User: The target is an HMA domain-containing protein from Cellulomonadaceae.

Target sequence: MFRSVAGGTPGGRSQGRVVGEPRSARPYAHPVPSYRVRVVPGVLHRGVDPAAVLPAAIEAAGERTTVEAGTVEVVRGEPRITVRYEALDDQTASDVGRAVVARVGELVVVETSRVTRRSGARWYPMR

Starting minibinder: MRRRRERERREAFRRAVSEARRIRRAFERGDFDERHVLTFPPEEVTAAAAVLLTVIFAARLRQ

Modelled complex:
Amino acid sequence: MFRSVAGGTPGGRSQGRVVGEPRSARPYAHPVPSYRVRVVPGVLHRGVDPAAVLPAAIEAAGERTTVEAGTVEVVRGEPRITVRYEALDDQTASDVGRAVVARVGELVVVETSRVTRRSGARWYPMR
Amino acid sequence: MRRRRERERREAFRRAVSEARRIRRAFERGDFDERHVLTFPPEEVTAAAAVLLTVIFAARLRQ
Repeated sequence: MFRSVAGGTPGGRSQGRVVGEPRSARPYAHPVPSYRVRVVPGVLHRGVDPAAVLPAAIEAAGERTTVEAGTVEVVRGEPRITVRYEALDDQTASDVGRAVVARVGELVVVETSRVTRRSGARWYPMR
Repeated sequence: MRRRRERERREAFRRAVSEARRIRRAFERGDFDERHVLTFPPEEVTAAAAVLLTVIFAARLRQ
């Protein structure tokens, strides 16, 4: 049991265990689930540049987690934006999605929004 | 590093402009059946998506 204390030779300090901590952007031992929030923007609020919308969405997600990508879609003339991001579970993913929608809603009327989770090649709805 | 990043940004910008022109031409022809999807890594999204969204919104206002 307490040989492990002994990992505690006091000399551990000079080995600067904490110095040289790699600044790895993401752990590689356990894949983190991928999620996305899709927003259909409506009318821009007064004075808002449409160019600001996707960067603001990305920033809101990035304040909370790792962002994997941003996507612009146009389907039948309708623009949609999507932010793909990592989260450890559905609750965290929903919180990130709400933050993105809230931030986008400061810039445009949000017509619809949806968070989905990746499983294999497919994306599944969440509640 | 600066020179390669600048080149990558210019290429992303050119892609965004090219796609925006294609979308605009489709709208001018009344062709709304096409689906357009462009995905950007986060470091490229600001410039490329900004151009694309600006042109898309401008084209919608002219219709």

All structures and effects discussed here are predicted, with no binding measurements behind them.

Can you tell me whether His36Tyr + Leu53Asp in the binder improves or worsens predicted binding?

Advisor: It worsens it. In the starting template, His36 pairs its backbone with target Val74, and Leu53, in the second helix, rests against target Leu54 and Val72. The variant has no reliable pose. Burying aspartate's charge there is probably costly, though the substitutions cannot be judged separately.

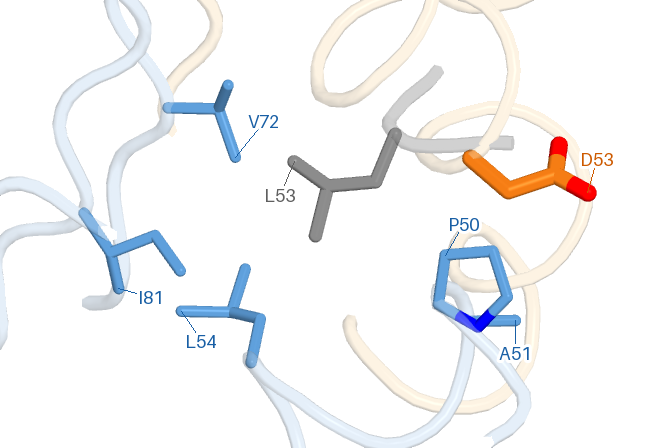
Leu53Asp near target Leu54, Val72 and Ile81, with the old side chain gray, the new one orange and target residues blue. Dashes in these pictures mark polar contacts in a single prediction; the description keeps to bonds found in a majority of the models.

User: Might Arg35Pro be expected to bind more poorly?

Advisor: Yes, poorer binding is expected. Arg35, in the loop before the binder's strand, forms a salt bridge with target Glu73 and touches Val75, though it also sits near the like-charged target Arg38. Proline cannot make that bridge, and no convincing complex emerges on this template.

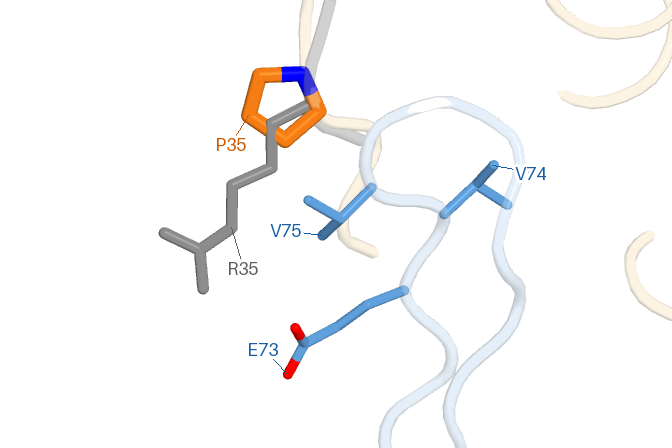
Arg35Pro beside target Glu73, Val74 and Val75.

User: Does Val37Tyr + Ile56Lys + Phe57Trp sacrifice predicted strength?

Advisor: Yes, predicted strength falls, and placement becomes uncertain. Val37 lies against target Glu73, Ile56 against target Val74 and Pro79, and Phe57 against target Pro50. Lysine brings charge to a nonpolar patch while the other substitutions add bulk; any could be responsible.

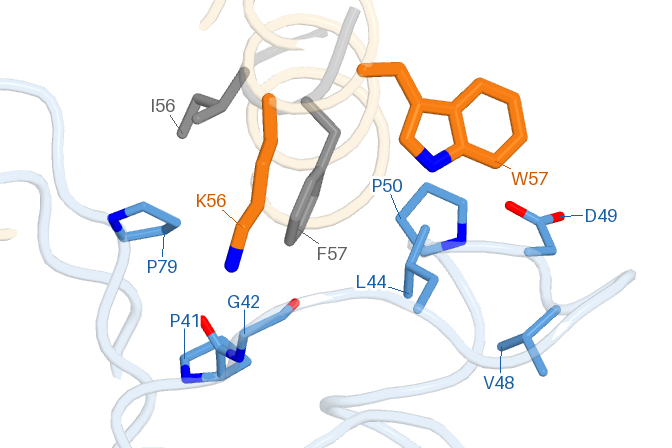
Ile56Lys and Phe57Trp near target Pro50 and Pro79, with the variant overlaid on the earlier pose.

User: Any predicted binding benefit from Ile56Phe?

Advisor: None; it is a predicted liability, with no dependable pose. Phenylalanine is still hydrophobic, so the space by target Val74 and Pro79 may suit isoleucine's branched shape better than a broad ring.

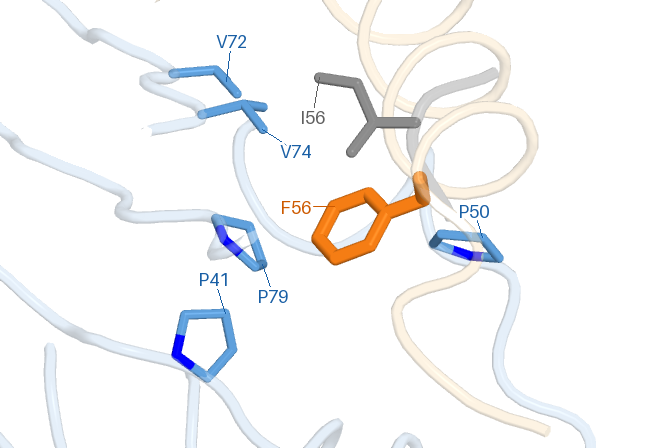
Ile56Phe near target Val72, Val74 and Pro79.

User: Compare Phe40Leu with the template: which should bind more tightly?

Advisor: The template should. Phe40, in the strand, makes a backbone hydrogen bond with target Gly70. Leucine could do likewise, yet its design finds no clear pose. The contacts don't explain this; perhaps the ring supports the binder's fold.

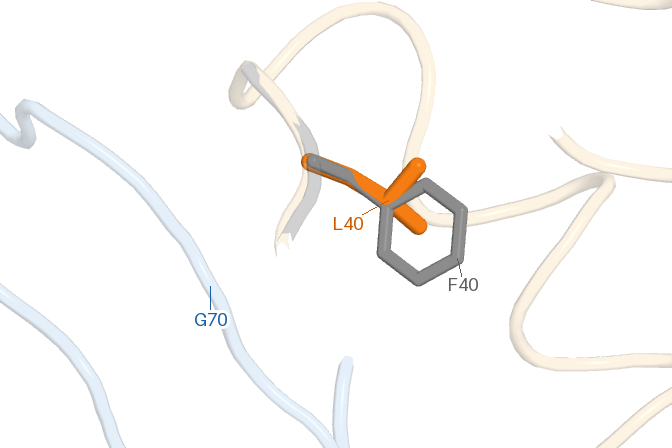
Phe40Leu beside target Gly70.

User: Is Ile23Ser + Glu34Lys + Thr39Ser predicted to improve or worsen binding?

Advisor: To worsen it. Ile23 in the first helix and Glu34 in the loop only graze the target around Val74, while Thr39 hydrogen-bonds to target Thr71. The new arrangement is unresolved. Serine keeps a hydroxyl at position 39 but removes hydrophobic bulk at 23; no single cause stands out.

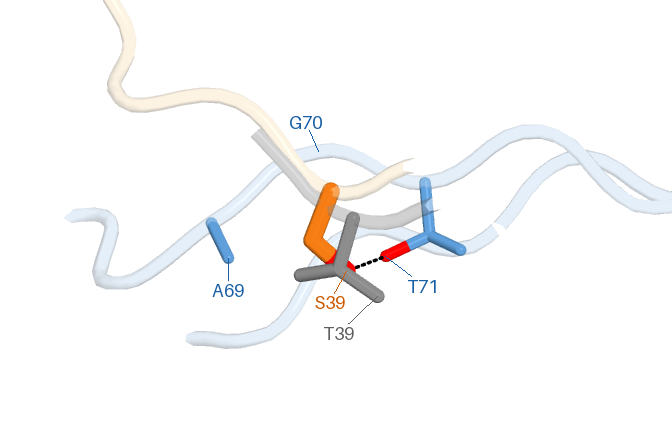
Thr39Ser near target Ala69, Gly70 and Thr71.

User: Would you expect Val37Thr to bind more poorly?

Advisor: No, it should bind better, and it becomes the template. Threonine lies against target Glu73 as valine does, keeping the branched shape that strands favor while adding a hydroxyl that may suit an acidic neighbor. Elsewhere, binder Val45 gains contact with target Pro55, and binder Pro42 loses target Glu68.

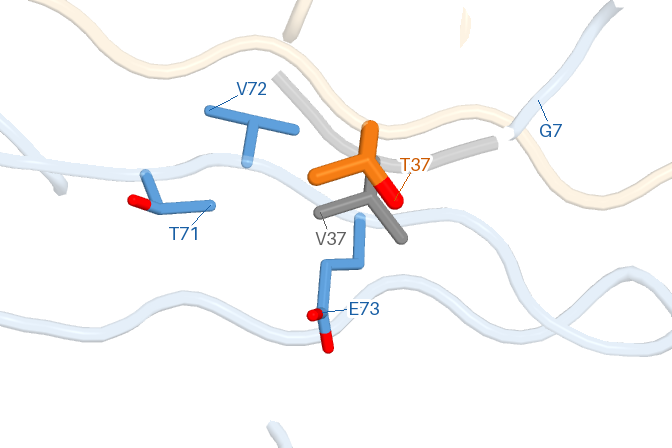
Val37Thr near target Thr71, Val72 and Glu73, with the old binder overlaid on the new pose.

User: Does His36Phe + Ala59Leu give up predicted strength?

Advisor: Yes, a great deal is predicted to go, along with any trustworthy pose. His36 pairs with and leans on target Val74, whereas Ala59, in the second helix, has no consistent target contact. Both become more hydrophobic, and this design cannot say which matters.

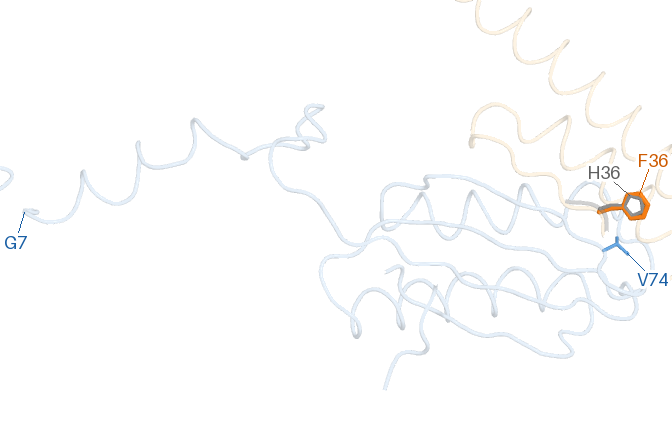
His36Phe near target Gly7 and Val74.

User: Any expected benefit from Arg60Leu?

Advisor: None; it is a large predicted liability. Arg60, near the end of the second helix, lies against target Pro79. The leucine variant cannot be placed reliably, suggesting that arginine's reach or polar tip matters.

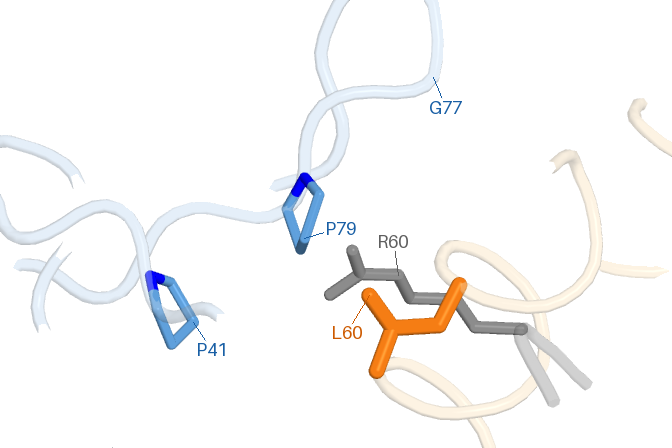
Arg60Leu near target Pro41, Gly77 and Pro79.

User: Compare Arg35Pro, now alongside Thr37, with the template: which is predicted to bind more tightly?

Advisor: The template, by a wide predicted margin. Here Arg35 only brushes target Val74 and Val75, yet proline again leaves no credible complex. A lost salt bridge cannot explain this; proline's rigid backbone might not suit this template's loop.

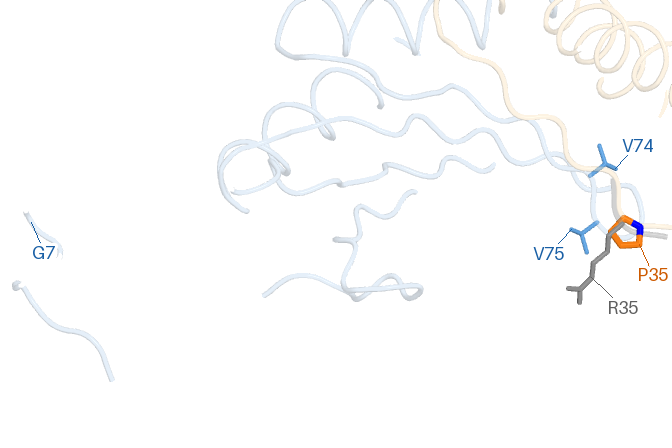
Arg35Pro near target Gly7, Val74 and Val75.

User: Does Glu11Arg + Glu19Leu + Pro41Lys improve or worsen modelled binding?

Advisor: It improves it, and all three carry forward. Positions 11 and 19, in the first helix, make no lasting target contact before or after. Binder Pro41, in a loop, skims target Glu68, and lysine loses that touch. However, binder Phe40 gains target Leu54, and binder Pro42 regains target Glu68. The effect looks indirect, perhaps through charge or loop geometry, and no substitution can take sole credit.

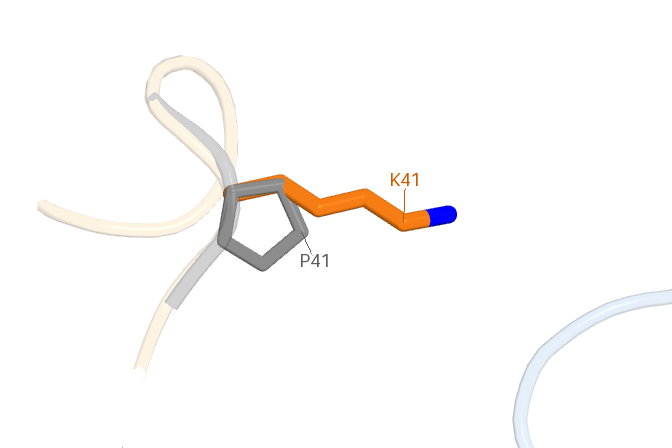
Pro41Lys, with the old binder overlaid on the new pose and no target residue close enough to draw.

User: Might Thr37Arg be expected to bind more poorly?

Advisor: Yes, far poorer binding is expected. Arginine might seem a natural partner for target Glu73, which Thr37 touches, but it yields no settled pose. This strand position appears to prefer a compact, branched side chain.

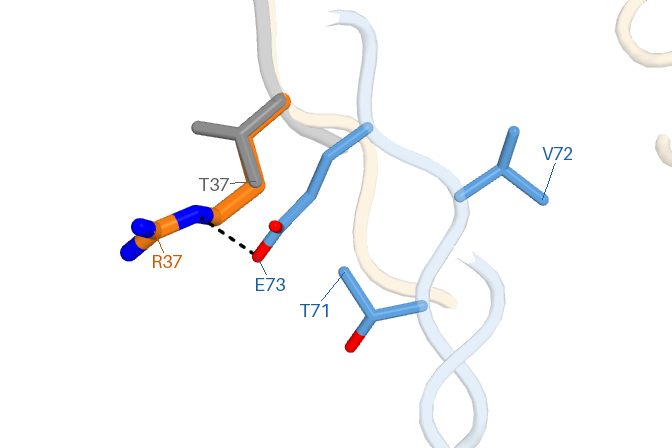
Thr37Arg near target Thr71, Val72 and Glu73.

User: Does Arg35Pro on the current template sacrifice predicted strength?

Advisor: No, predicted strength improves, so proline joins the template. Arg35 rests on target Val75, whereas proline only grazes Val74 and Val75. Binder Ile23 and Phe32 now settle onto target Val74, while His36 stops leaning on it and Phe27 loses target Gly77. Given the earlier losses, proline's effect seems to depend on the surrounding sequence, which may now accommodate a stiffer loop.

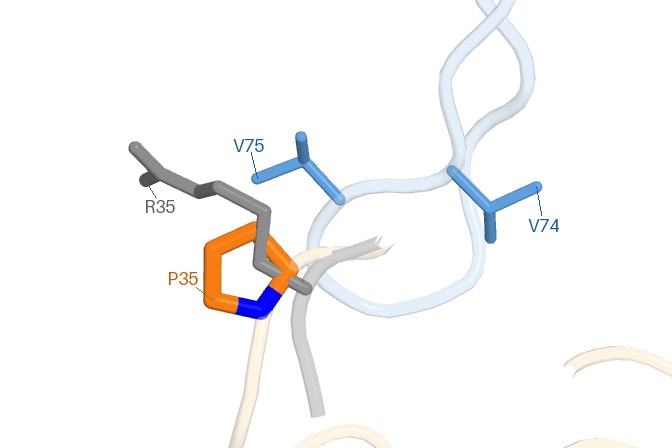
Arg35Pro beside target Val74 and Val75.

User: Any predicted benefit from Pro42Leu?

Advisor: None; it is a major predicted liability, leaving the pose undetermined. Binder Pro42 starts the second helix and nestles against target Val67 and Glu68. Its compact ring probably both fits there and helps define the helix's start.

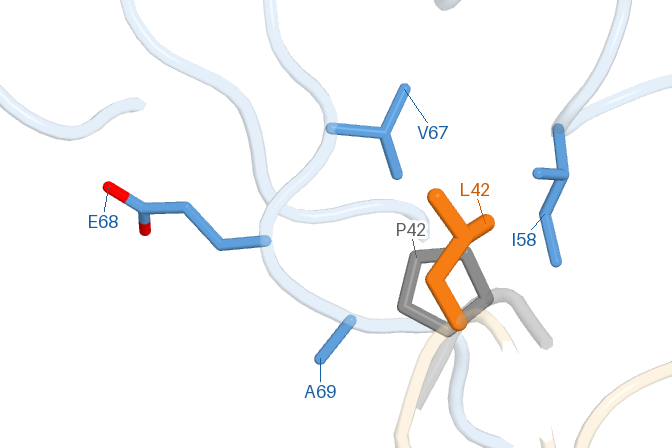
Pro42Leu near target Ile58, Val67 and Glu68.

User: Between Val45Tyr and the template, which should bind more tightly?

Advisor: The template should. Val45 meets Leu54, Pro55 and Ile58 on the target's helix. Tyrosine keeps the latter two but loses Leu54, although binder Leu53 gains target Ile81. The ring may be too large to sit as snugly.

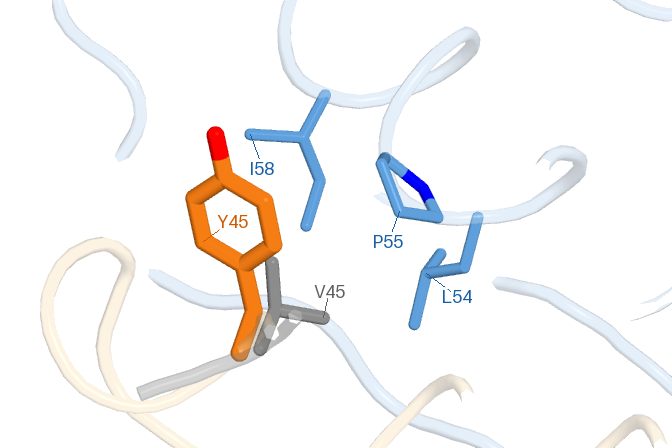
Val45Tyr against target Leu54, Pro55 and Ile58.

User: Can you tell me whether Thr46Gly improves or worsens predicted binding?

Advisor: It improves it, and glycine is kept. Thr46, in the second helix, scarcely reaches target Pro55, and glycine makes no stable contact. Binder Leu53 trades target Pro50 for Ile81. Glycine usually destabilizes helices, but removing the side chain may let this one seat better.

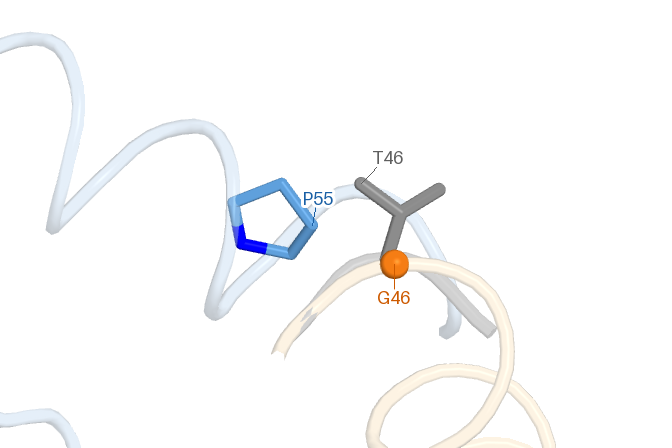
Thr46Gly near target Pro55.

User: Should Ala49Ser + Leu61Ala be expected to bind more poorly?

Advisor: No, it should bind better, and both enter the template. Serine stays small and touches target Leu54 just as alanine does. Position 61, near the binder's end, stays clear of the target either way. The contacts neither explain the gain nor show which substitution supplies it.

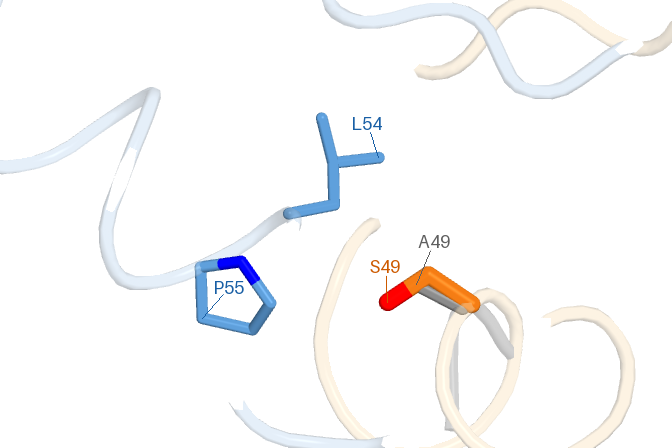
Ala49Ser near target Leu54 and Pro55.

User: Does His36Phe alone sacrifice predicted strength?

Advisor: No, predicted strength is about the same, so the template stays. Phenylalanine keeps the backbone bond to target Val74 and adds side-chain contact with it, but binder Thr37 loses a hydrogen bond it makes to target Glu73 in this template. These may cancel. The result casts suspicion on Ala59Leu in the earlier pair, though that template differs.

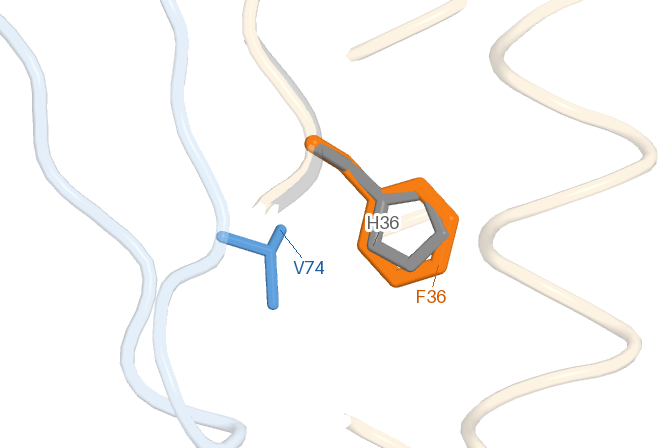
His36Phe beside target Val74.

User: Any expected benefit from Phe27Trp + Pro42Trp + Arg60Ile?

Advisor: None; it is a severe predicted liability, with no believable pose. Phe27 touches target Val74, and Pro42 meets target Val67 and Glu68. Arg60 lies against target Gly42 and Pro79 and hydrogen-bonds to the backbone of target Pro41, which isoleucine's side chain cannot do. The result echoes the single substitutions at 42 and 60, but blame cannot be apportioned.

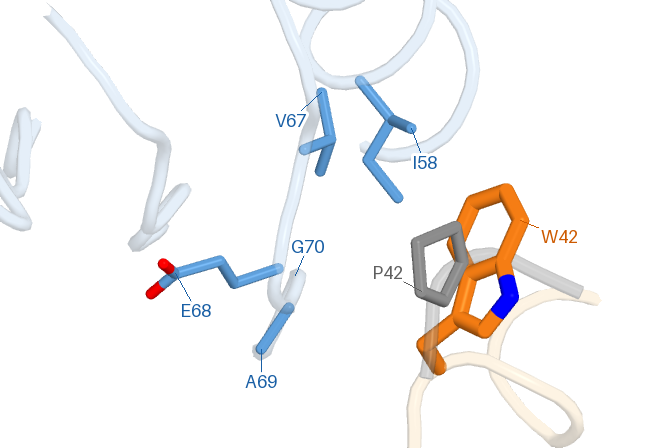
Pro42Trp near target Ile58, Val67 and Glu68.

User: Which design is best overall?

Advisor: The one carrying Glu11Arg + Glu19Leu + Arg35Pro + Val37Thr + Pro41Lys + Thr46Gly + Ala49Ser + Leu61Ala. It is predicted to bind far better than the start, with a confidently modelled interface.

Its sequence: MRRRRERERRRAFRRAVSLARRIRRAFERGDFDEPHTLTFKPEEVGAASAVLLTVIFAARARQ

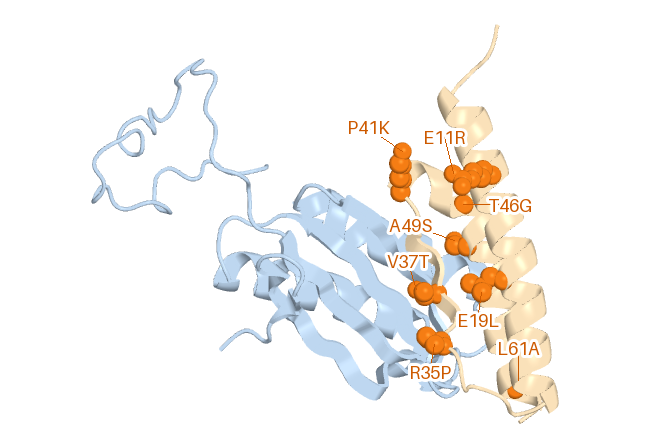
The whole final complex, with the target pale blue, the binder pale orange and side chains that differ from the start as orange spheres.

User: What does this target want from a binder?

Advisor: The predictions favor a paired strand backed by a hydrophobic helix. Binder His36, Leu38 and Phe40 make backbone hydrogen bonds to target Val74, Val72 and Gly70. Between them, threonines at 37 and 39 hydrogen-bond to target Glu73 and Thr71. Position 36 accepts histidine or phenylalanine, while 40 prefers phenylalanine to leucine. Binder Ile23, Phe27 and Phe32 gather around target Val74.

Along the binder's second helix, they favor proline at 42, valine at 45 and small residues at 46 and 49, facing the target's Val67 and its helix around Leu54. Hydrophobic Leu52, Leu53, Ile56 and Phe57 together cover target Pro50, Leu54, Val72, Val74 and Pro79, and Arg60 reaches the target's Pro41 backbone.

They disfavor larger side chains at binder positions 37, 42, 45 and 56, and aliphatic replacements for Arg60. Charge at 53 or 56 also looks risky, though it appears only in combinations. Proline at 35 is favored only once Glu11Arg + Glu19Leu + Pro41Lys is present, so it needs judging in the context of each template.